# Mutating a nanobody against a bacteriophage protein

The target was a bacteriophage protein, or possibly one domain of it: MITQTQVDEMKRRLKIFHTFEDDHIKSLVEQSYEDIKYRCQDFVVGANVRGTELVYERTRYAYNDALEYFYENFLPQITSFALENMKEVDYEERL

The starting nanobody, numbered sequentially along its chain, was: QVQLQESGGGLVQAGGSLRLSCAASGNISSIPVMGWYRQAPGKEREFVAAILSDGSTIYADSVKGRFTISRDNAKNTVYLQMNSLKPEDTAVYYCASILDRYWGQGTQVTVSS

This is the structural model for those sequences.
């Protein structure tokens, strides 16, 4: 669940000081959370440090039209998080 | 979605070896992380090994030094070489596309004492 707290942190990372893009940035953060959740299972944004950093980094790459480089550059971190987080949640996927 | 089909399971004596194969229906070079999970009767599915698209590998502590994951992009196949097998390695082994949370039907490995 993405609140204004995450949007404000993302704006700080992007060095954005206005509010005109807040809806767009929120949408990007939401999309990033859904992608990381899909790959790595659910987690609490803002509480789980590793998952939250992946969400913010994916969002930064997406905002800068560089999303394909996120997956290239962060594959080890995404994989490590997926393997550790999956130990903490139920397995249910088949085929 | 890429279809995954495991093979190479069977019955083997403790201390023996098996090689599992995972044939993919699509191009595995486009799948960022391939790997193996296993599930013993009455136990939860556990991670065994992974191979990333850059060739790096990750192993569960319980199999490190005994198991080797590799891939052959030309044959669209991932392998798990299992050496020094123990009865506790008895499980159904699943080939997986880990970041897509997708795996095959599994192949049975039984290690007798």
């Amino acid at each position: 669940m993405i609140t204004q707290t995450q949007v404000d942190e993302m704006k700080r990372r992007l060095k954005i000081f206005h509010t005109f893009e807040d809806d767009h940035i929120k949408s990007l953060v939401e999309q990033s959370y859904e992608d990381i959740k899909y790959r790595c299972q659910d987690f609490v944004v803002g509480a789980n440090v590793r998952g939250t950093e992946l969400v913010y980094e994916r969002t930064r790459y997406a905002y800068n039209d560089a999303l394909e480089y996120f997956y290239e550059n962060f594959l080890p971190q995404i994989t490590s998080f997926a393997l550790e987080n999956m130990k903490e949640v139920d397995y249910e996927e088949r085929l | 979605q890429v279809q995954l089909q495991e093979s190479g399971g069977g019955l083997v004596q403790a201390g023996g070896s098996l090689r599992l194969s995972c044939a993919a229906s699509g191009n595995i070079s486009s799948i960022p992380v391939m790997g193996w999970y296993r599930q013993a009767p009455g136990k939860e599915r556990e991670f065994v090994a992974a191979i990333l698209s850059d060739g790096s590998t990750i192993y569960a502590d319980s199999v490190k030094g005994r198991f080797t994951i590799s891939r052959d992009n030309a044959k669209n196949t991932v392998y798990l070489q299992m050496n020094s097998l123990k009865p506790e390695d008895t499980a159904v082994y699943y080939c997986a596309s880990i970041l897509d949370r997708y795996w095959g039907q599994g192949t049975q490995v039984t290690v007798s004492s």

All structures and binding effects described here were computed, and only experiments could confirm them.

## Trial 1

Under three binder mutations in CDR3, I to G at position 98, L to K at position 99 and R to W at position 101, predicted binding was far worse. In the starting design, which was the first template, I98 lay against target L83, L99 against target R39 and I78, and R101 against target Q41 and M86. The variant could not be placed reliably. Glycine removed a hydrophobic side chain, lysine may have repelled target R39, and tryptophan added rigid bulk, but their effects could not be separated.

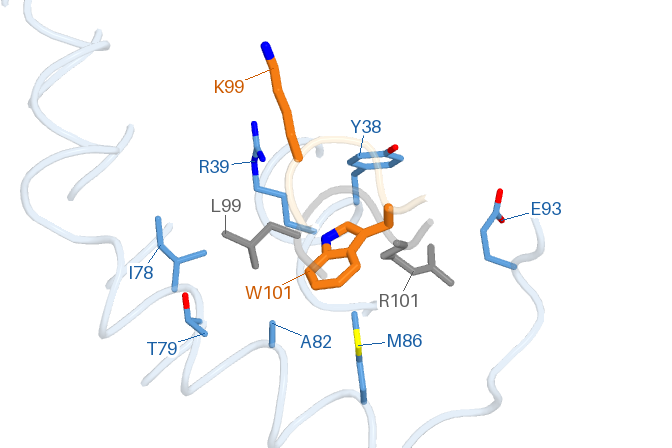
R to W at position 101 and L to K at position 99, overlaid on the template's pose, with old side chains gray, new ones orange and target residues, including R39, I78 and M86, blue. These views use one predicted model apiece and draw its polar contacts as dashes; the discussion ignores those that don't recur across predictions.

## Trial 2

For S to L at position 53 and L to F at position 99, the predicted outcome was a loss of affinity. Binder S53, in CDR2, had only grazed target L75, whereas L99 had rested on target R39 and I78. No dependable pose emerged. The aromatic ring may have fitted poorly where leucine had sat, although the CDR2 mutation could also have contributed.

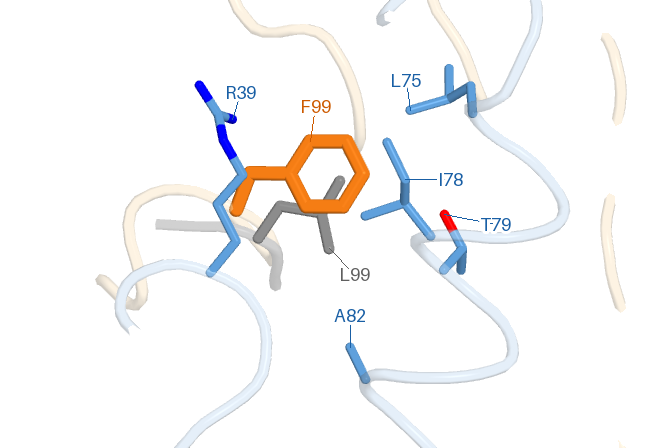
L to F at position 99, beside target R39, I78 and A82.

## Trial 3

Computationally, the binder carrying V to L at position 33 and L to E at position 52 bound very unfavorably compared with the template. V33 in CDR1 had touched target L75 and T79, and L52 in CDR2 had also met L75. Enlarging one side chain and charging the other may have disturbed their shared packing on this target helix, but the variant's placement was too uncertain to show how.

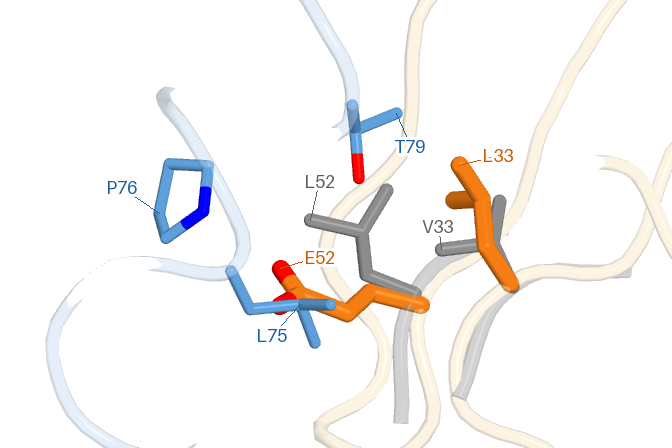
L to E at position 52 and V to L at position 33, overlaid on the template's pose near target L75, P76 and T79.

## Trial 4

Carrying R to T at position 101, the nanobody was predicted to be a much weaker binder than the template. The arginine had reached from CDR3 to target Q41 and M86, and with threonine no convincing complex was found. Because this mutation stood alone, it suggested that arginine's length or charge supplied something that a short, neutral side chain could not.

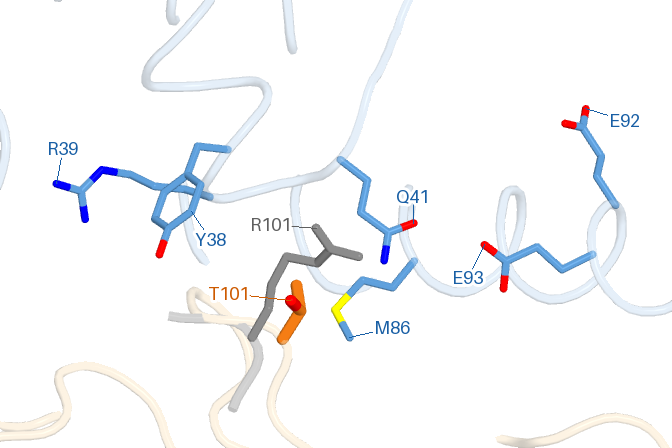
R to T at position 101, with target Y38, Q41, M86 and E93.

## Trial 5

The modelled consequence of L to D at position 52 and D to E at position 100 was weakened binding. Binder L52 had covered target L75, and D100 in CDR3 had made a backbone hydrogen bond to target Y38. The new contacts were uncertain. Aspartate offered little nonpolar surface for L75, and the longer glutamate may have shifted CDR3. The starting design remained the template.

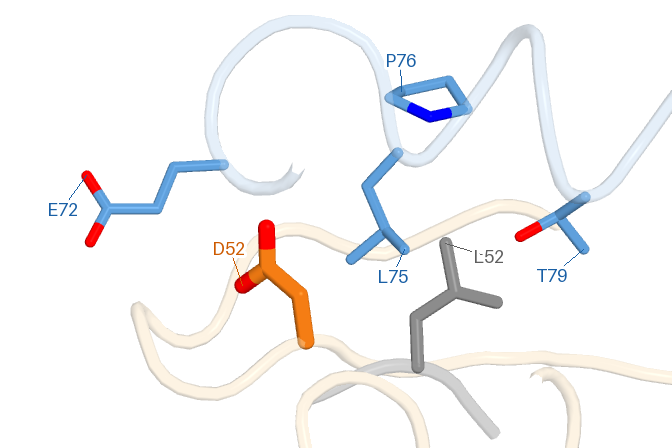
L to D at position 52, near target E72, L75 and T79.

## Trial 6

Under P to L at position 32, V to L at position 33 and L to E at position 52, predicted binding was better. In CDR1, P32 had touched only target L75, whereas L32 also reached target Y71 and E72. Binder L33 kept contact with target T79 but lost L75. Binder E52 lay along both and hydrogen-bonded to T79, a dual role suited to glutamate's nonpolar stem and polar tip. Elsewhere, binder D100 gained a salt bridge with target R39, and binder R101 settled against target Y38.

This variant differed from that of trial 3 only at position 32, so leucine there turned an unfavorable pair into a favorable combination, perhaps through wider packing or by freeing the loop from proline's constraint. All three mutations entered the template.

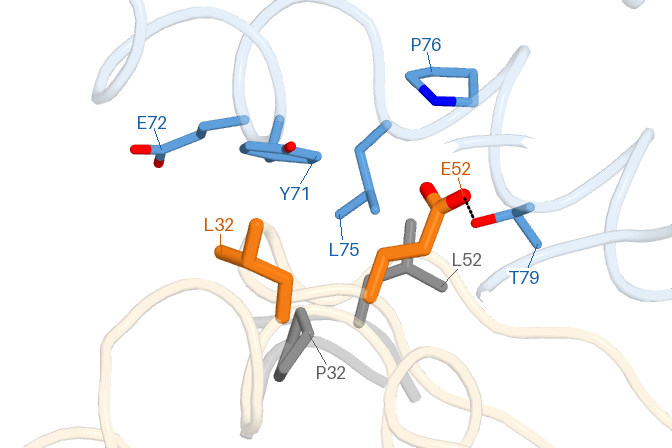
L to E at position 52 and P to L at position 32, with target Y71, E72, L75 and T79.

## Trial 7

For L to R at position 32 and R to L at position 101, the predicted outcome was a large loss of affinity. Binder L32 had spanned target Y71, E72 and L75, and R101 had leaned on target Y38. The variant had no trustworthy pose. Arginine might in principle have paired with target E72, but any such benefit was apparently outweighed by disruption at one or both positions.

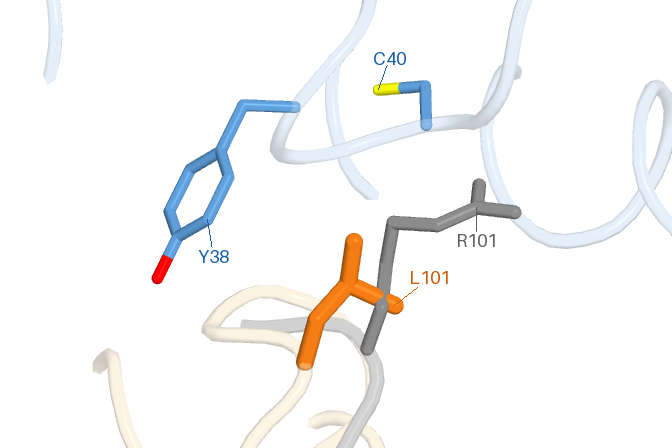
R to L at position 101, beside target Y38 and C40.

## Trial 8

Computationally, the binder carrying S to V at position 29 and S to T at position 56 bound favorably compared with the template. S29 in CDR1 had merely brushed target R39, while V29 packed against target Y71, offering a nonpolar partner to the aromatic ring. Position 56 in CDR2 made no lasting contact before or after. Valine was therefore the likelier contributor, though it was not tested alone. Both mutations were carried forward.

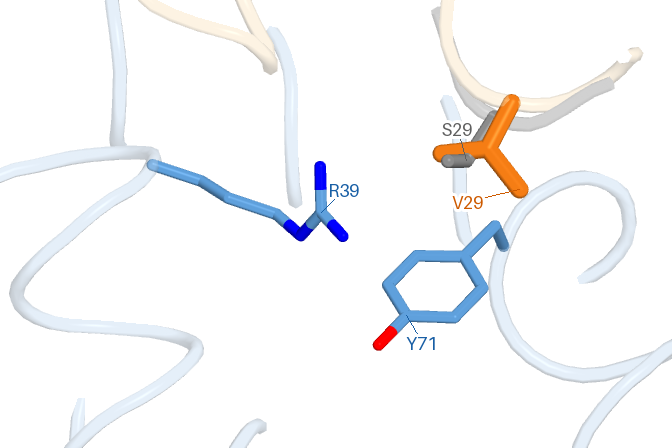
S to V at position 29, with target R39 and Y71.

## Trial 9

Carrying L to N at position 32 and L to I at position 99, the nanobody was expected to bind far more weakly than the template. Binder L32 had covered target Y71, E72 and L75, while L99 had contacted target R39 and I78 and made a backbone hydrogen bond to R39. The new contacts could not be assigned. Polar asparagine may have sacrificed hydrophobic packing, and isoleucine, which branches closer to the backbone, may have distorted CDR3.

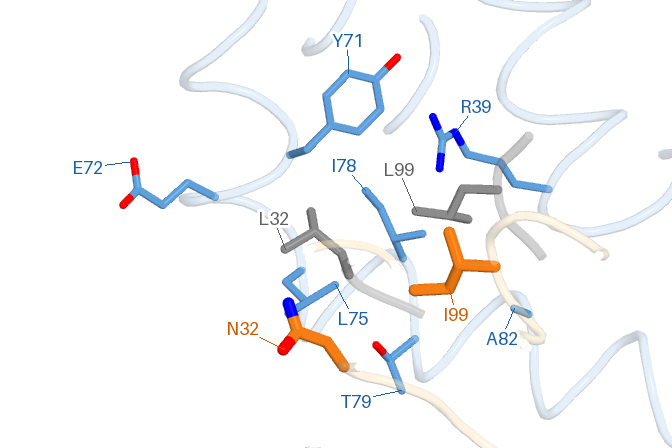
L to I at position 99 and L to N at position 32, among target R39, Y71, L75 and I78.

## Trial 10

The computed consequence of V to Y at position 29, E to F at position 52 and R to T at position 101 was greatly weakened binding. In the template, V29 touched target Y71, E52 hydrogen-bonded to target T79, and R101 hydrogen-bonded to the backbone of target Y38. No clear binding mode remained. Phenylalanine could not replace glutamate's hydrogen bond, and tyrosine may have been too large, but the threonine, already unfavorable in trial 4, might have sufficed.

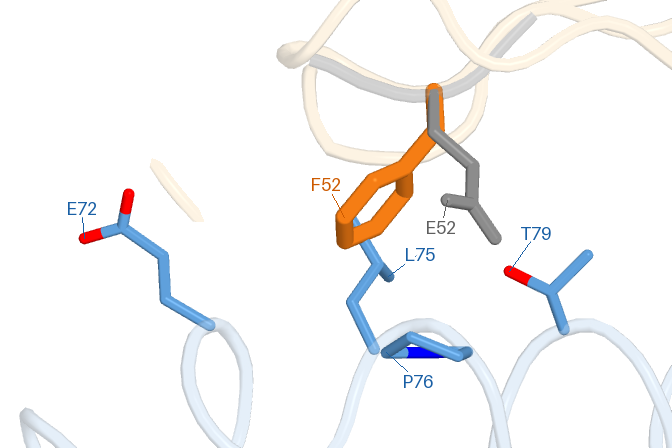
E to F at position 52, overlaid on the template's pose near target L75 and T79.

## Trial 11

Under L to I at position 33, E to L at position 52 and L to I at position 99, modelled binding was far worse. Binder L33 and E52 had both engaged target T79, and L99 had sat against target R39 and I78. The variant's orientation was unresolved. Restoring leucine at position 52 removed a hydrogen-bonding group, and the isoleucines preserved hydrophobicity while changing shape; any of these could have mattered.

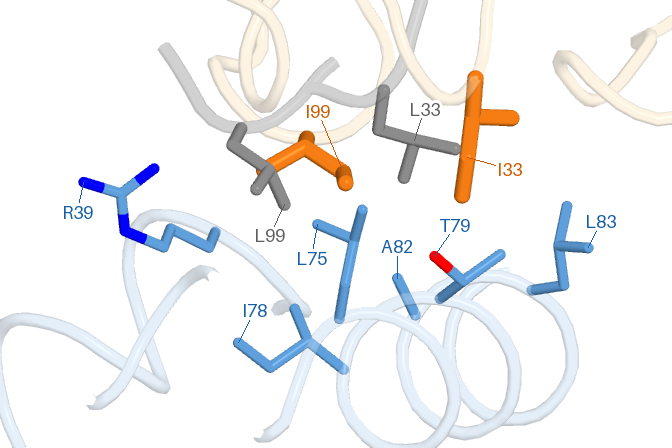
L to I at positions 99 and 33, with target R39, I78 and T79.

## Trial 12

For A to T at position 50 and L to I at position 99, the predicted outcome was a steep loss of affinity. A50 in CDR2 had scarcely reached target L83, whereas binder L99 had contacted target R39 and I78. No reliable complex was obtained. Isoleucine at position 99 also appeared in trials 9 and 11, which cast suspicion on it, but crowding by threonine remained possible.

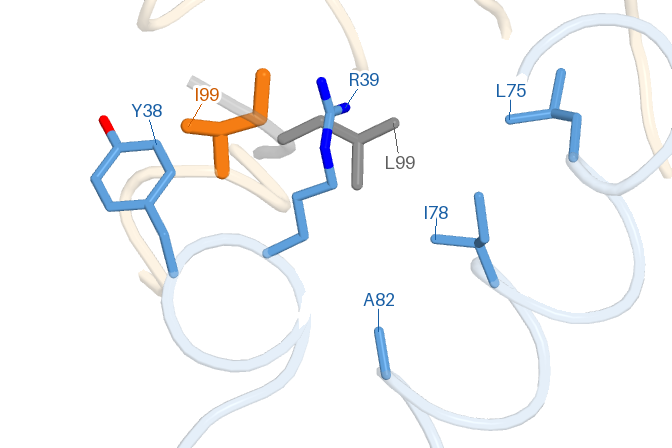
L to I at position 99, near target Y38, R39 and I78.

## Trial 13

Computationally, the binder carrying L to P at position 33 bound much less favorably than the template. The leucine had rested on target T79, and the proline variant could not be positioned with confidence. Proline has less reach, restricts the backbone and lacks an amide hydrogen, so it may have both removed this contact and displaced the neighboring binder L32.

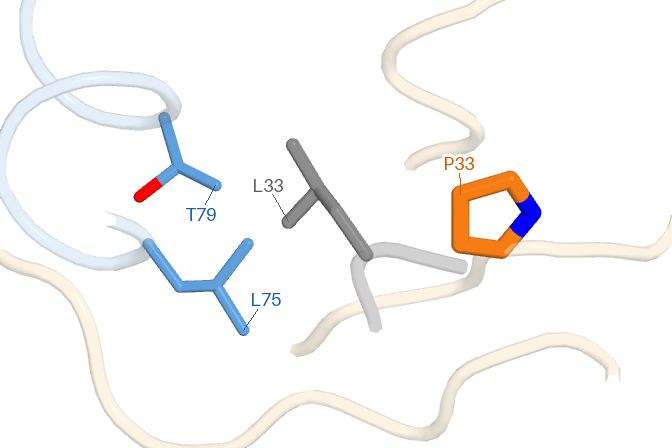
L to P at position 33, beside target L75 and T79.

## Trial 14

Carrying D to N at position 54, the nanobody was predicted to be a stronger binder than the template. Neither residue at this CDR2 position touched the target consistently, so the contacts did not explain the gain. Removing a negative charge might have altered longer-range electrostatics or the loop's preferred shape. The variant became the template.

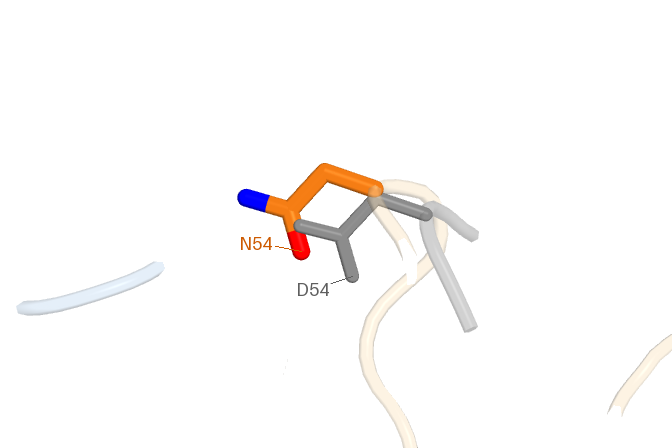
D to N at position 54, with no target residue near enough to be drawn.

## Trial 15

The predicted consequence of L to D at position 99 was severely weakened binding. The leucine had packed against target R39 and I78 alongside its backbone hydrogen bond to R39, and no credible pose was found with aspartate. Although an acid near arginine might seem attractive, this single mutation suggested that the site depended on nonpolar packing, for which a short, charged side chain was a poor substitute.

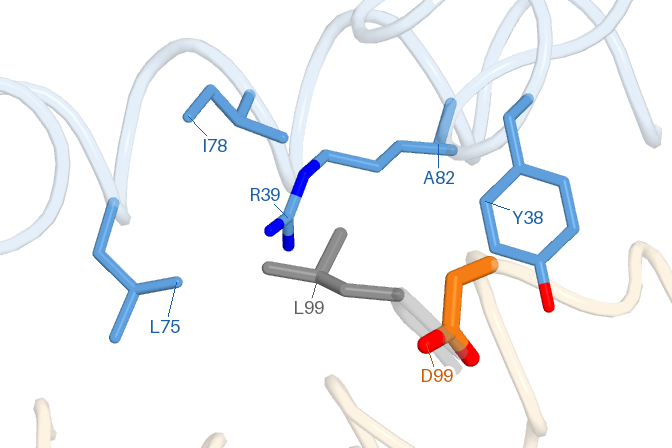
L to D at position 99, with target R39, I78 and A82.

## Trial 16

Under L to W at position 32, L to H at position 33 and D to I at position 100, computed binding was far worse. The two leucines had covered target Y71, E72, L75 and T79, while binder D100 had formed a backbone hydrogen bond to target Y38 and a salt bridge with target R39. The variant's contacts were indeterminate. Isoleucine could not keep the salt bridge, and the two rings may have fitted poorly against the helix. The template was retained.

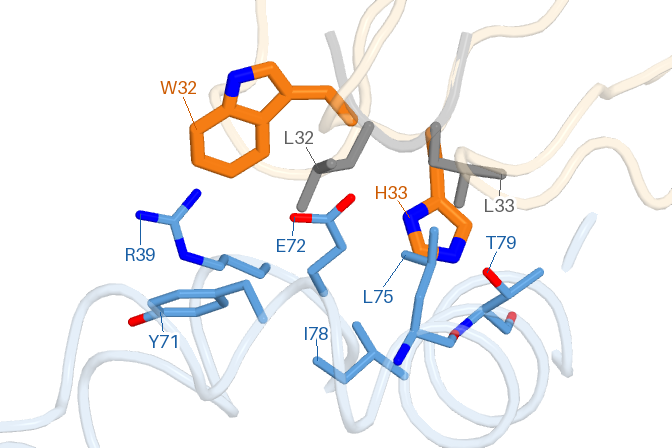
L to W at position 32 and L to H at position 33, overlaid on the template's pose near target Y71, E72, L75 and T79.

## The final design and what the target favored

The best design overall came from trial 14: QVQLQESGGGLVQAGGSLRLSCAASGNIVSILLMGWYRQAPGKEREFVAAIESNGTTIYADSVKGRFTISRDNAKNTVYLQMNSLKPEDTAVYYCASILDRYWGQGTQVTVSS

It differed from the start by V29, L32, L33, E52, N54 and T56. Its predicted binding was far better, and its interface was modelled with confidence.

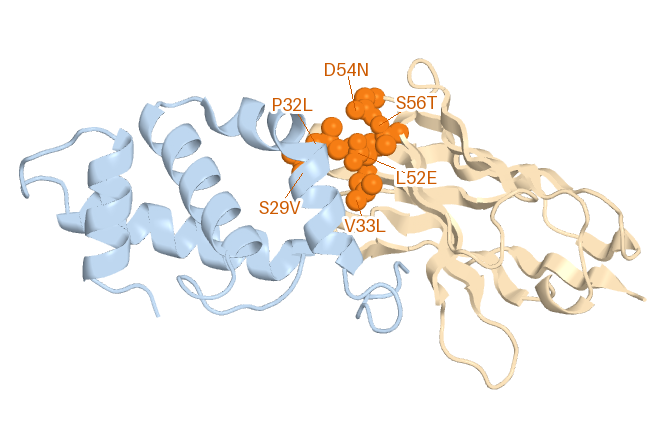
The final complex, with the target pale blue, the binder pale orange and the side chains that differ from the start as orange spheres.

The predictions favored a binder that laid aliphatic side chains along the target's helical surface: V29 on target Y71, L32 across target Y71, E72 and L75, and L33 on target T79. Binder E52 added packing and a hydrogen bond to T79, though the pairing of L33 and E52 was favorable only with L32. Farther along, binder I98 and framework F47 covered target L83, with F47 also reaching target M86.

Around target Y38 and R39, the predictions favored leucine at binder position 99 for packing, aspartate at 100 for the salt bridge, and arginine at 101 for reach and hydrogen bonding. Away from the contacts, they preferred asparagine to aspartate at 54. The clearest choices to avoid, each tested alone, were proline at 33, aspartate at 99 and threonine at 101. Polar or bulky replacements for L32, and even hydrophobic replacements for L99, also fared poorly, but were tested only alongside other mutations.